Tuning an antibody against a putative pterin-4-alpha-carbinolamine dehydratase

The target is a putative pterin-4-alpha-carbinolamine dehydratase from Pseudomonadota: MDDTRLKPEELNDALTAREGWALAEDETAITRDFKFADFREAFAFMSECALAAERLDHHPSWNNVYNRVGVSLTTHSSGGVSARDIEMSKIMDAAARRYGI

The starting antibody Fv, numbered sequentially along each chain, is: VH: QVQLQESGPGLVKPSETLSLTCTVSGYTINKSFYYGWIRQPPGKGLEWIGSIDVRGNSNYNPSLKTRVTISVDTSKNQFSLKLSSVTAADTAVYYCAREYRRYSIIDPSRNLSVGIWGQGTMVTVSS VL: QSALTQPPSASGSPGQSVTISCTGTSSDIGGGYAVSWYQQHPGKAPKLMIYEDSKRRSGVPDRFSGSKSGNTASLTVSGLQAEDEADYYCSSLNSNGNVVFGGGTKLTVL

Predicted structure:
């Protein structure tokens, strides 16, 4: 998996395909918020994503309050968004679909 | 290096339409931001004119709303301002700008930051 | 309209601290809308200094700080330096989704 920072057109194409994700203000991360029915679902989502993050060796910056999970993905070695962030975003979207999100 | 550059006539006659274009480089116009115009009459403060997103959702300063149209052309990576029926009061430096308005579900403070500005272009309305 | 009220001027000597206020209403600052602050040197475009009430933009010295309480936001510039002499503007969204700016404060370093 390539850790190279995506070029602007590549990043735009990737974000067009990822409806729920958007750039942070400084363009160094992609962000998405998830809202679940309760903490049980939020924690299950985070647990599934944590195992996938470990397998991918690429971990999100995220936080959780009750049923809400805020996610930021960046590749520090690239100074921005790489293909690894896009792959992790796909995994997180797929995990959220289990709960109708 | 994201850059915004204003272009258009620096002199406009009273009653005519002021038309400016902002060309975006180093960045592709997308859904993550709003794009807008802010002006500053000589020696005066900043006045927001209006903003638009790529879906066409726009907000305009109520004092200018009847005379203002802002549009986006994603194929040219540009956005524009038209201000009709100008008078000497419309003489100002015009800035194009990129606005960030996203907020977090965890911290739902409603944010605005204008992180990227053009250099500004002086438009004089000659009576 | 200038919906946010700022003092028209402020001053301080080098090394001192100056605080610039920005007062709004329940429709903007008081309604949970975050404040951003801009510095403008003569002939230049404004530059974002503070966003989300208190966060410094990358590259902004830590002697610039922001805070908010109720309807009033504050920008504090500590350890004043000659280059801090500029105009300062606050801004936020309002409940209609419109951008509002303060009238600006001219900071003079004595």

Every structure and every effect on binding here is a computer prediction, not a measurement.

Trial 1: What do VH S32P and S104H do? VH S32 rests against target L23 and hydrogen-bonds to its backbone, while VH S104 grazes target D33.

Prediction: Binding is greatly reduced, so the starting design remains the incumbent, the best so far. The proline touches target A22 and L23 but cannot donate a hydrogen bond, and the histidine stays peripheral. The lost bond may outweigh new ones from VH N30 to target N12 and T16.

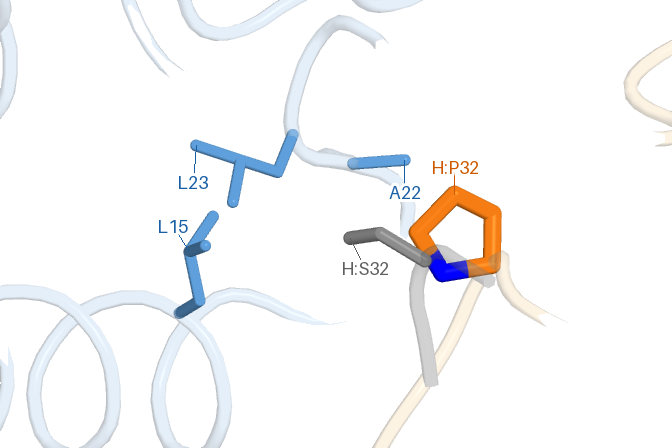
VH S32P beside target L15, A22 and L23, with the old side chain gray, the new one orange and target residues blue. Each close-up shows one of several predicted models, with close polar atoms joined by dashes; the text goes by what most predictions agree on, which may be fewer bonds.

Trial 2: How about VH R55H with I106Y? The arginine forms a salt bridge with target E19, and the isoleucine nestles against target V65, R68 and V69.

Prediction: This pair reduces binding. The histidine has no stable partner, the tyrosine keeps only target V65, and VH I105 loses its backbone bond to target D33. Either the missing charge or a poorly fitting ring could be responsible.

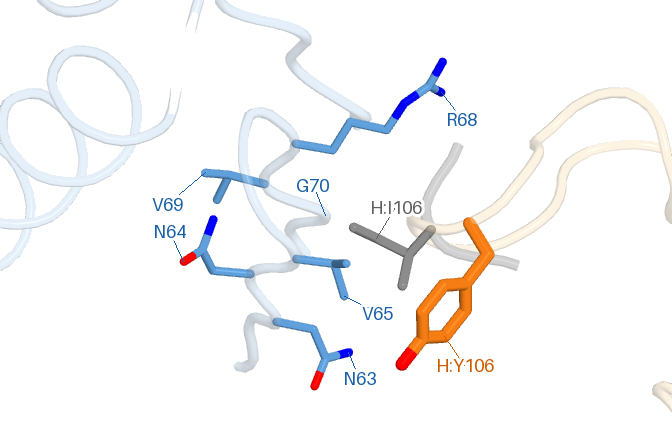
VH I106Y near target V65, R68 and V69.

Trial 3: What happens with VH K31Y and I106Q? VH K31 hydrogen-bonds to the backbone of target L15, R18, E19 and W21, and VH I106 covers the patch around target V65.

Prediction: Binding is sharply reduced, and the antibody cannot be placed reliably. Tyrosine probably cannot mimic lysine's charged tip among backbone carbonyls, while glutamine brings a polar group to a partly greasy patch.

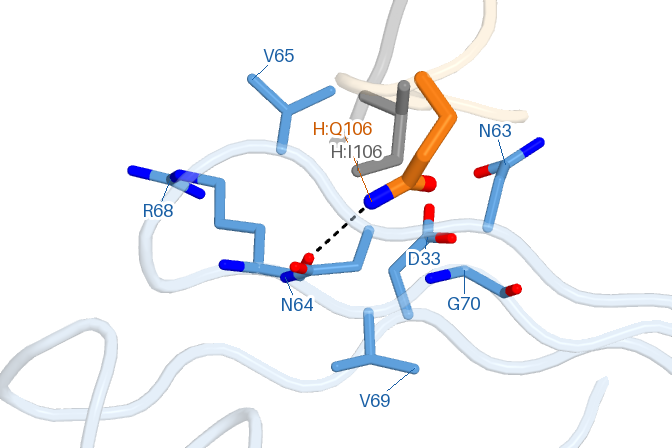
VH I106Q among target N63, V65, R68 and V69.

Trial 4: What follows from VH Y27F and R98Y? Both original residues lie against target E27. The arginine also forms a salt bridge with it and hydrogen-bonds to the backbone of target E25.

Prediction: Binding is much reduced, with no dependable model of the complex. Removing a positive charge from beside this acidic loop seems costlier than trimming a hydroxyl, though the swaps are not tested apart.

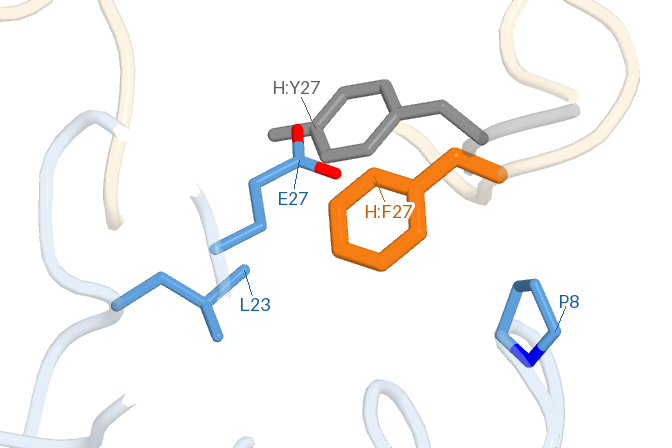
VH Y27F with target P8, L23 and E27.

Trial 5: How do VH S32W and I105D fare? The serine bonds to target L23. The isoleucine makes backbone hydrogen bonds to target D33 and R68 and leans on both, as well as on K35.

Prediction: They reduce binding greatly. Tryptophan spreads over target L15, W21, A22 and L23 without the serine's bond, and VH K31 loses its bonds to target L15 and R18, perhaps through crowding. The aspartate only skims target D33, plausibly repelled by its like charge.

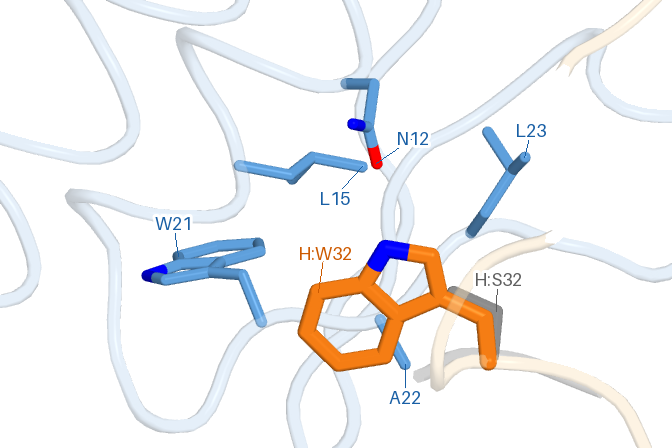
VH S32W against target L15, W21, A22 and L23.

Trial 6: What about VH S32D and I105E, replacing those same partners of target L23 and of target D33, K35 and R68?

Prediction: Binding is heavily reduced, and the new contacts are too uncertain to read. Aspartate lacks serine's hydroxyl donor, and glutamate would put a negative charge near target D33, so both may contribute.

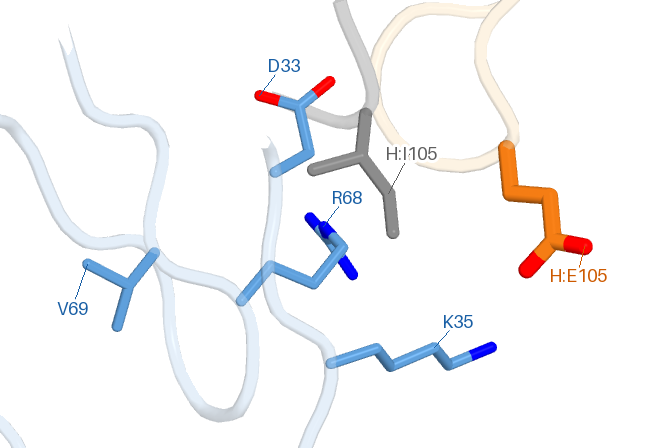
VH I105E laid onto the incumbent's pose, near target D33, K35 and R68.

Trial 7: Where do VH N30D and R98P lead? The asparagine brushes target N12 and L23, while the arginine holds target E25 and E27.

Prediction: Greatly reduced binding, with no settled placement on the target. The pair adds an acid and removes a base near an acidic surface, a likely mismatch, and proline may also distort the base of CDR-H3.

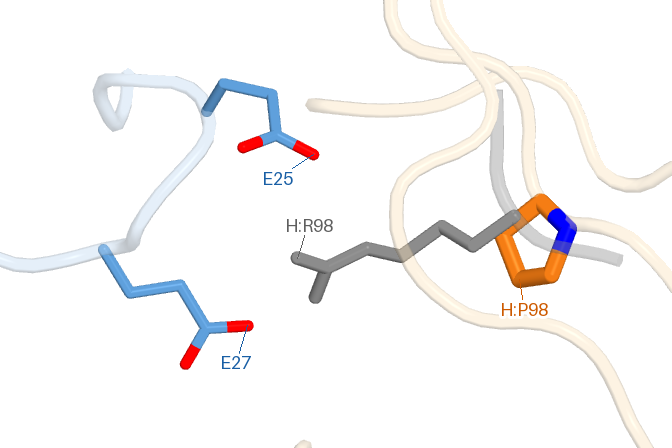
VH R98P laid onto the incumbent's pose, beside target E25 and E27.

Trial 8: What is the effect of VH K31R with S32G? These CDR-H1 neighbors bond to the target backbone between L15 and L23.

Prediction: Binding is strongly reduced, and no trustworthy arrangement emerges. Arginine keeps the charge, but its broad, flat tip may not fit where lysine's does. Glycine gives up the hydroxyl and may loosen the loop.

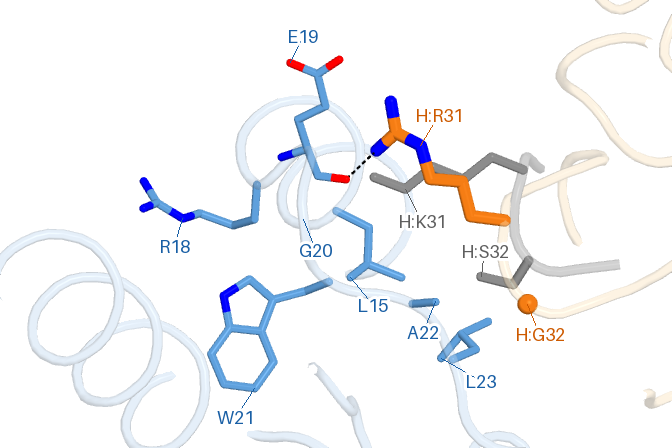
VH K31R and S32G with target L15 and R18 through L23.

Trial 9: What comes of VH Y100H and I105L? The tyrosine lies on target A24 and E25, and the isoleucine on target D33, K35 and R68.

Prediction: Binding is improved, and both swaps enter the incumbent. Histidine keeps the tyrosine's contacts and adds a hydrogen bond to the backbone of target L23, while VH S32 gains contact with target A22. Leucine retains only target D33, backbone bond included. The histidine's bond could explain the gain, but neither swap is isolated.

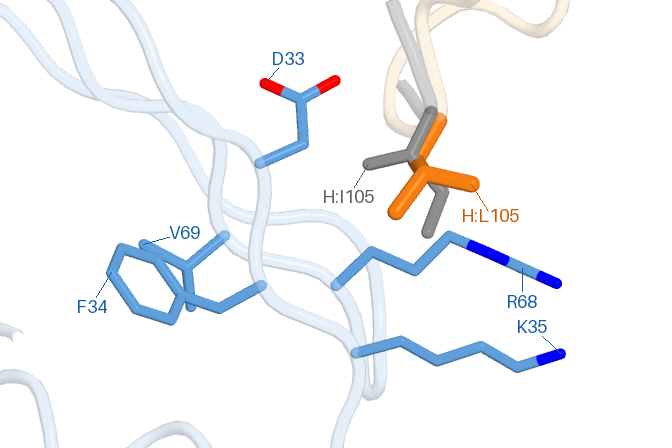
VH I105L near target D33, F34, K35 and R68.

Trial 10: How does the incumbent respond to VH Y27K and R55H? The old residues now only graze target E27 and E19, respectively.

Prediction: Binding is essentially unchanged, and neither swap is kept. Lysine touches target P8 and forms a salt bridge with target E27, but histidine finds no lasting contact and VH R98 loses its bond to the backbone of target E25. Gains and losses may cancel.

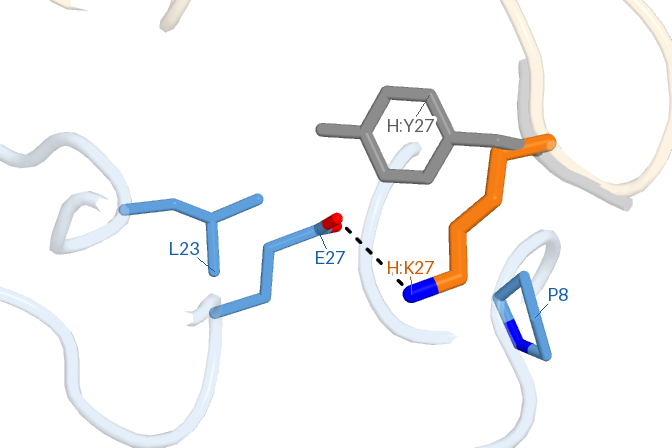
VH Y27K beside target P8, L23 and E27.

Trial 11: What do VH G26Y and R98H bring? The glycine lightly meets target P8, and the arginine engages target E25 and E27.

Prediction: Binding is severely reduced, leaving the complex's geometry uncertain. Histidine is shorter than arginine and mostly neutral, so it probably cannot sustain the salt bridge. That fits the tyrosine and proline results at VH 98, although each includes a second swap.

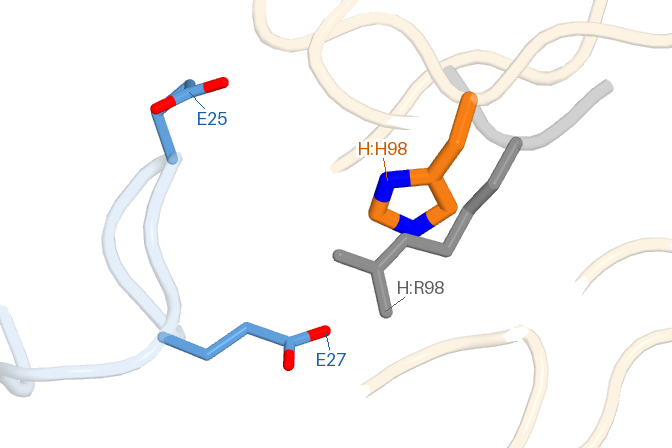
VH R98H facing target E25 and E27.

Trial 12: What if VH S104N joins VL R57K? The serine skims target D33, while the arginine lies against target E25 in a salt bridge.

Prediction: The swaps leave binding about unchanged, and the incumbent stays. Asparagine remains peripheral and lysine preserves the bridge, suggesting either positive residue serves. Added contacts elsewhere, including a bridge from VH R55 to target E19, bring no clear benefit.

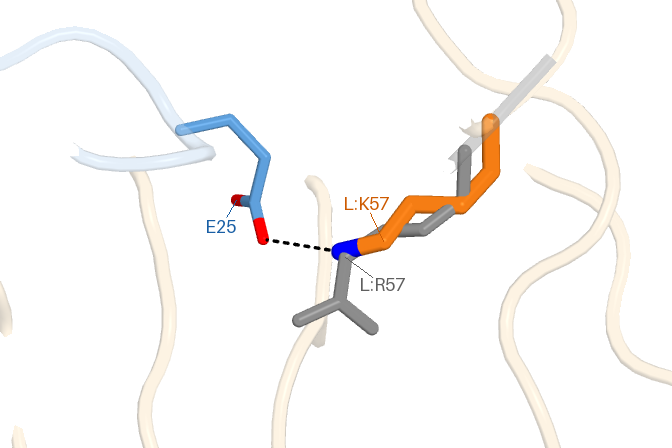
VL R57K next to target E25.

Trial 13: How does VH Y27K behave alongside S113K? The tyrosine has marginal contact with target E27, as does the serine with target E25.

Prediction: Binding is greatly reduced. VH K27 again bridges to target E27 but also sits near the like-charged target R5. VH K113 presses on target E25, and VH L105 loses its backbone bond to target D33. Since trial 10 tolerates Y27K, suspicion falls on S113K or the combination.

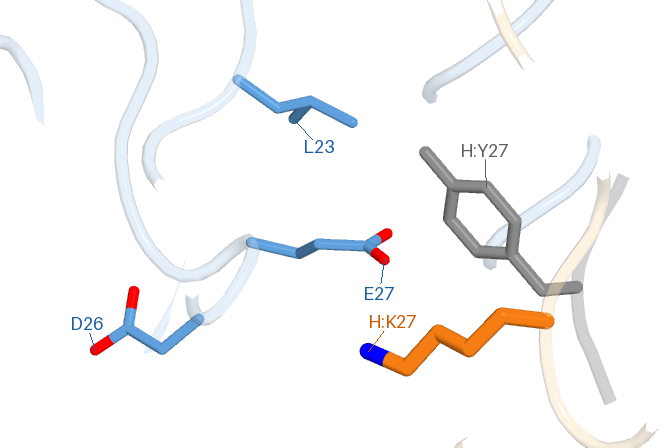
VH Y27K near target L23, D26 and E27.

Trial 14: What results from VH T28I and P108E? The threonine rests on target N12, and the proline has no consistent target contact.

Prediction: The pair improves binding and joins the incumbent. Isoleucine settles against target P8 and E9 in a helix, glutamate forms a salt bridge with target R68, and VH L105 picks up target F34. Added nonpolar contact and charge pairing may both help.

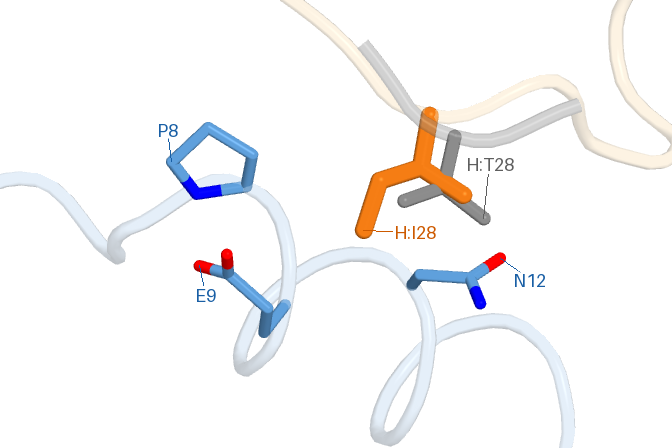
VH T28I with target P8, E9 and N12.

Trial 15: What about VH I29F and G115P? The old residues sit at the fringe, just reaching target N12 and E25, respectively.

Prediction: Binding is reduced, so both swaps are dropped. Their own contacts remain faint and do not explain the result. VL R57 loses its salt bridge to target E25, which hints at an indirect change in loop shape.

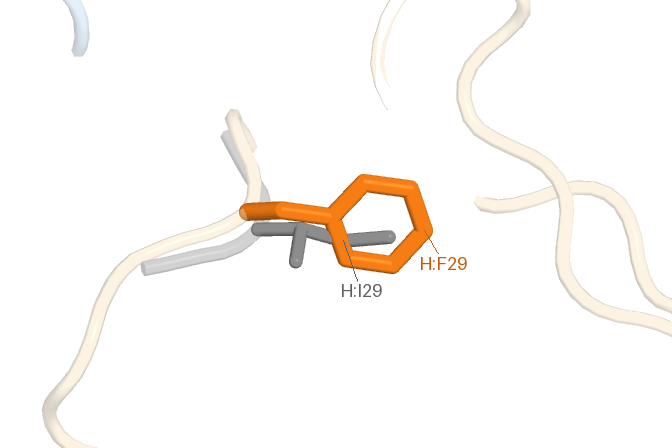
VH I29F, with no target residue close enough to draw.

Trial 16: What happens when VH H100Y and L105I restore the starting residues? The histidine bonds to the backbone of target L23 and covers target A24 and E25. The leucine touches target D33 and F34, with backbone bonds to D33 and R68.

Prediction: Binding is roughly unchanged, and the incumbent stands. Tyrosine loses the histidine's bond, while isoleucine trades target F34 for K35 and R68, possibly compensating. The advantage seen in trial 9 thus seems to depend on the surrounding design.

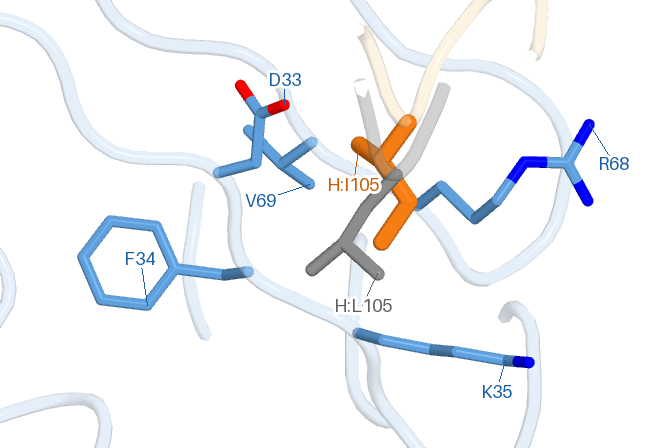
VH L105I beside target D33, F34, K35 and R68.

The best design comes from trial 14 and carries VH T28I, Y100H, I105L and P108E, with predicted binding greatly improved over the start: VH: QVQLQESGPGLVKPSETLSLTCTVSGYIINKSFYYGWIRQPPGKGLEWIGSIDVRGNSNYNPSLKTRVTISVDTSKNQFSLKLSSVTAADTAVYYCAREHRRYSLIDESRNLSVGIWGQGTMVTVSS VL: QSALTQPPSASGSPGQSVTISCTGTSSDIGGGYAVSWYQQHPGKAPKLMIYEDSKRRSGVPDRFSGSKSGNTASLTVSGLQAEDEADYYCSSLNSNGNVVFGGGTKLTVL

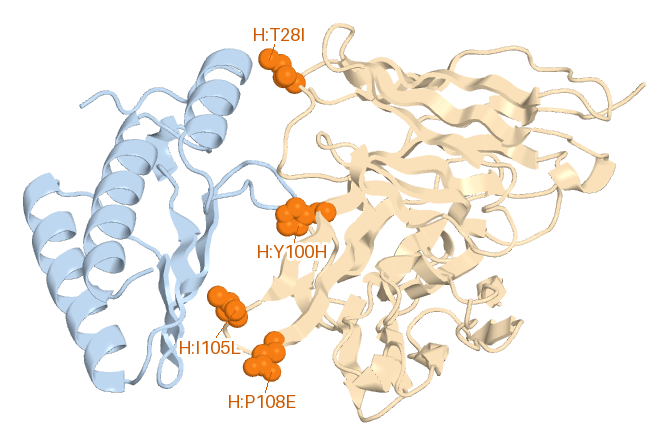
The whole final complex, with the target pale blue, the antibody pale orange and side chains that differ from the start as orange spheres.

The predictions favor a binder that hydrogen-bonds to the target's exposed backbone from L15 to L23, using lysine at VH 31 and serine at VH 32. They also favor matched charges: arginine at VH 98 for target E27, arginine or lysine at VL 57 for target E25, and glutamate at VH 108 for target R68. VH R102 pairs with target D33 and VH F33 covers target L23 and E25, though neither is varied.

Around these, the favored side chains are isoleucine at VH 28 against the target helix, histidine or tyrosine at VH 100, leucine or isoleucine at VH 105, and isoleucine at VH 106 over target V65 and V69. Because all swaps come in pairs, individual blame is tentative, but the predictions argue against replacing VH K31, S32 or R98, placing an acid at VH 105, making VH 106 polar or aromatic, or adding lysine at VH 113.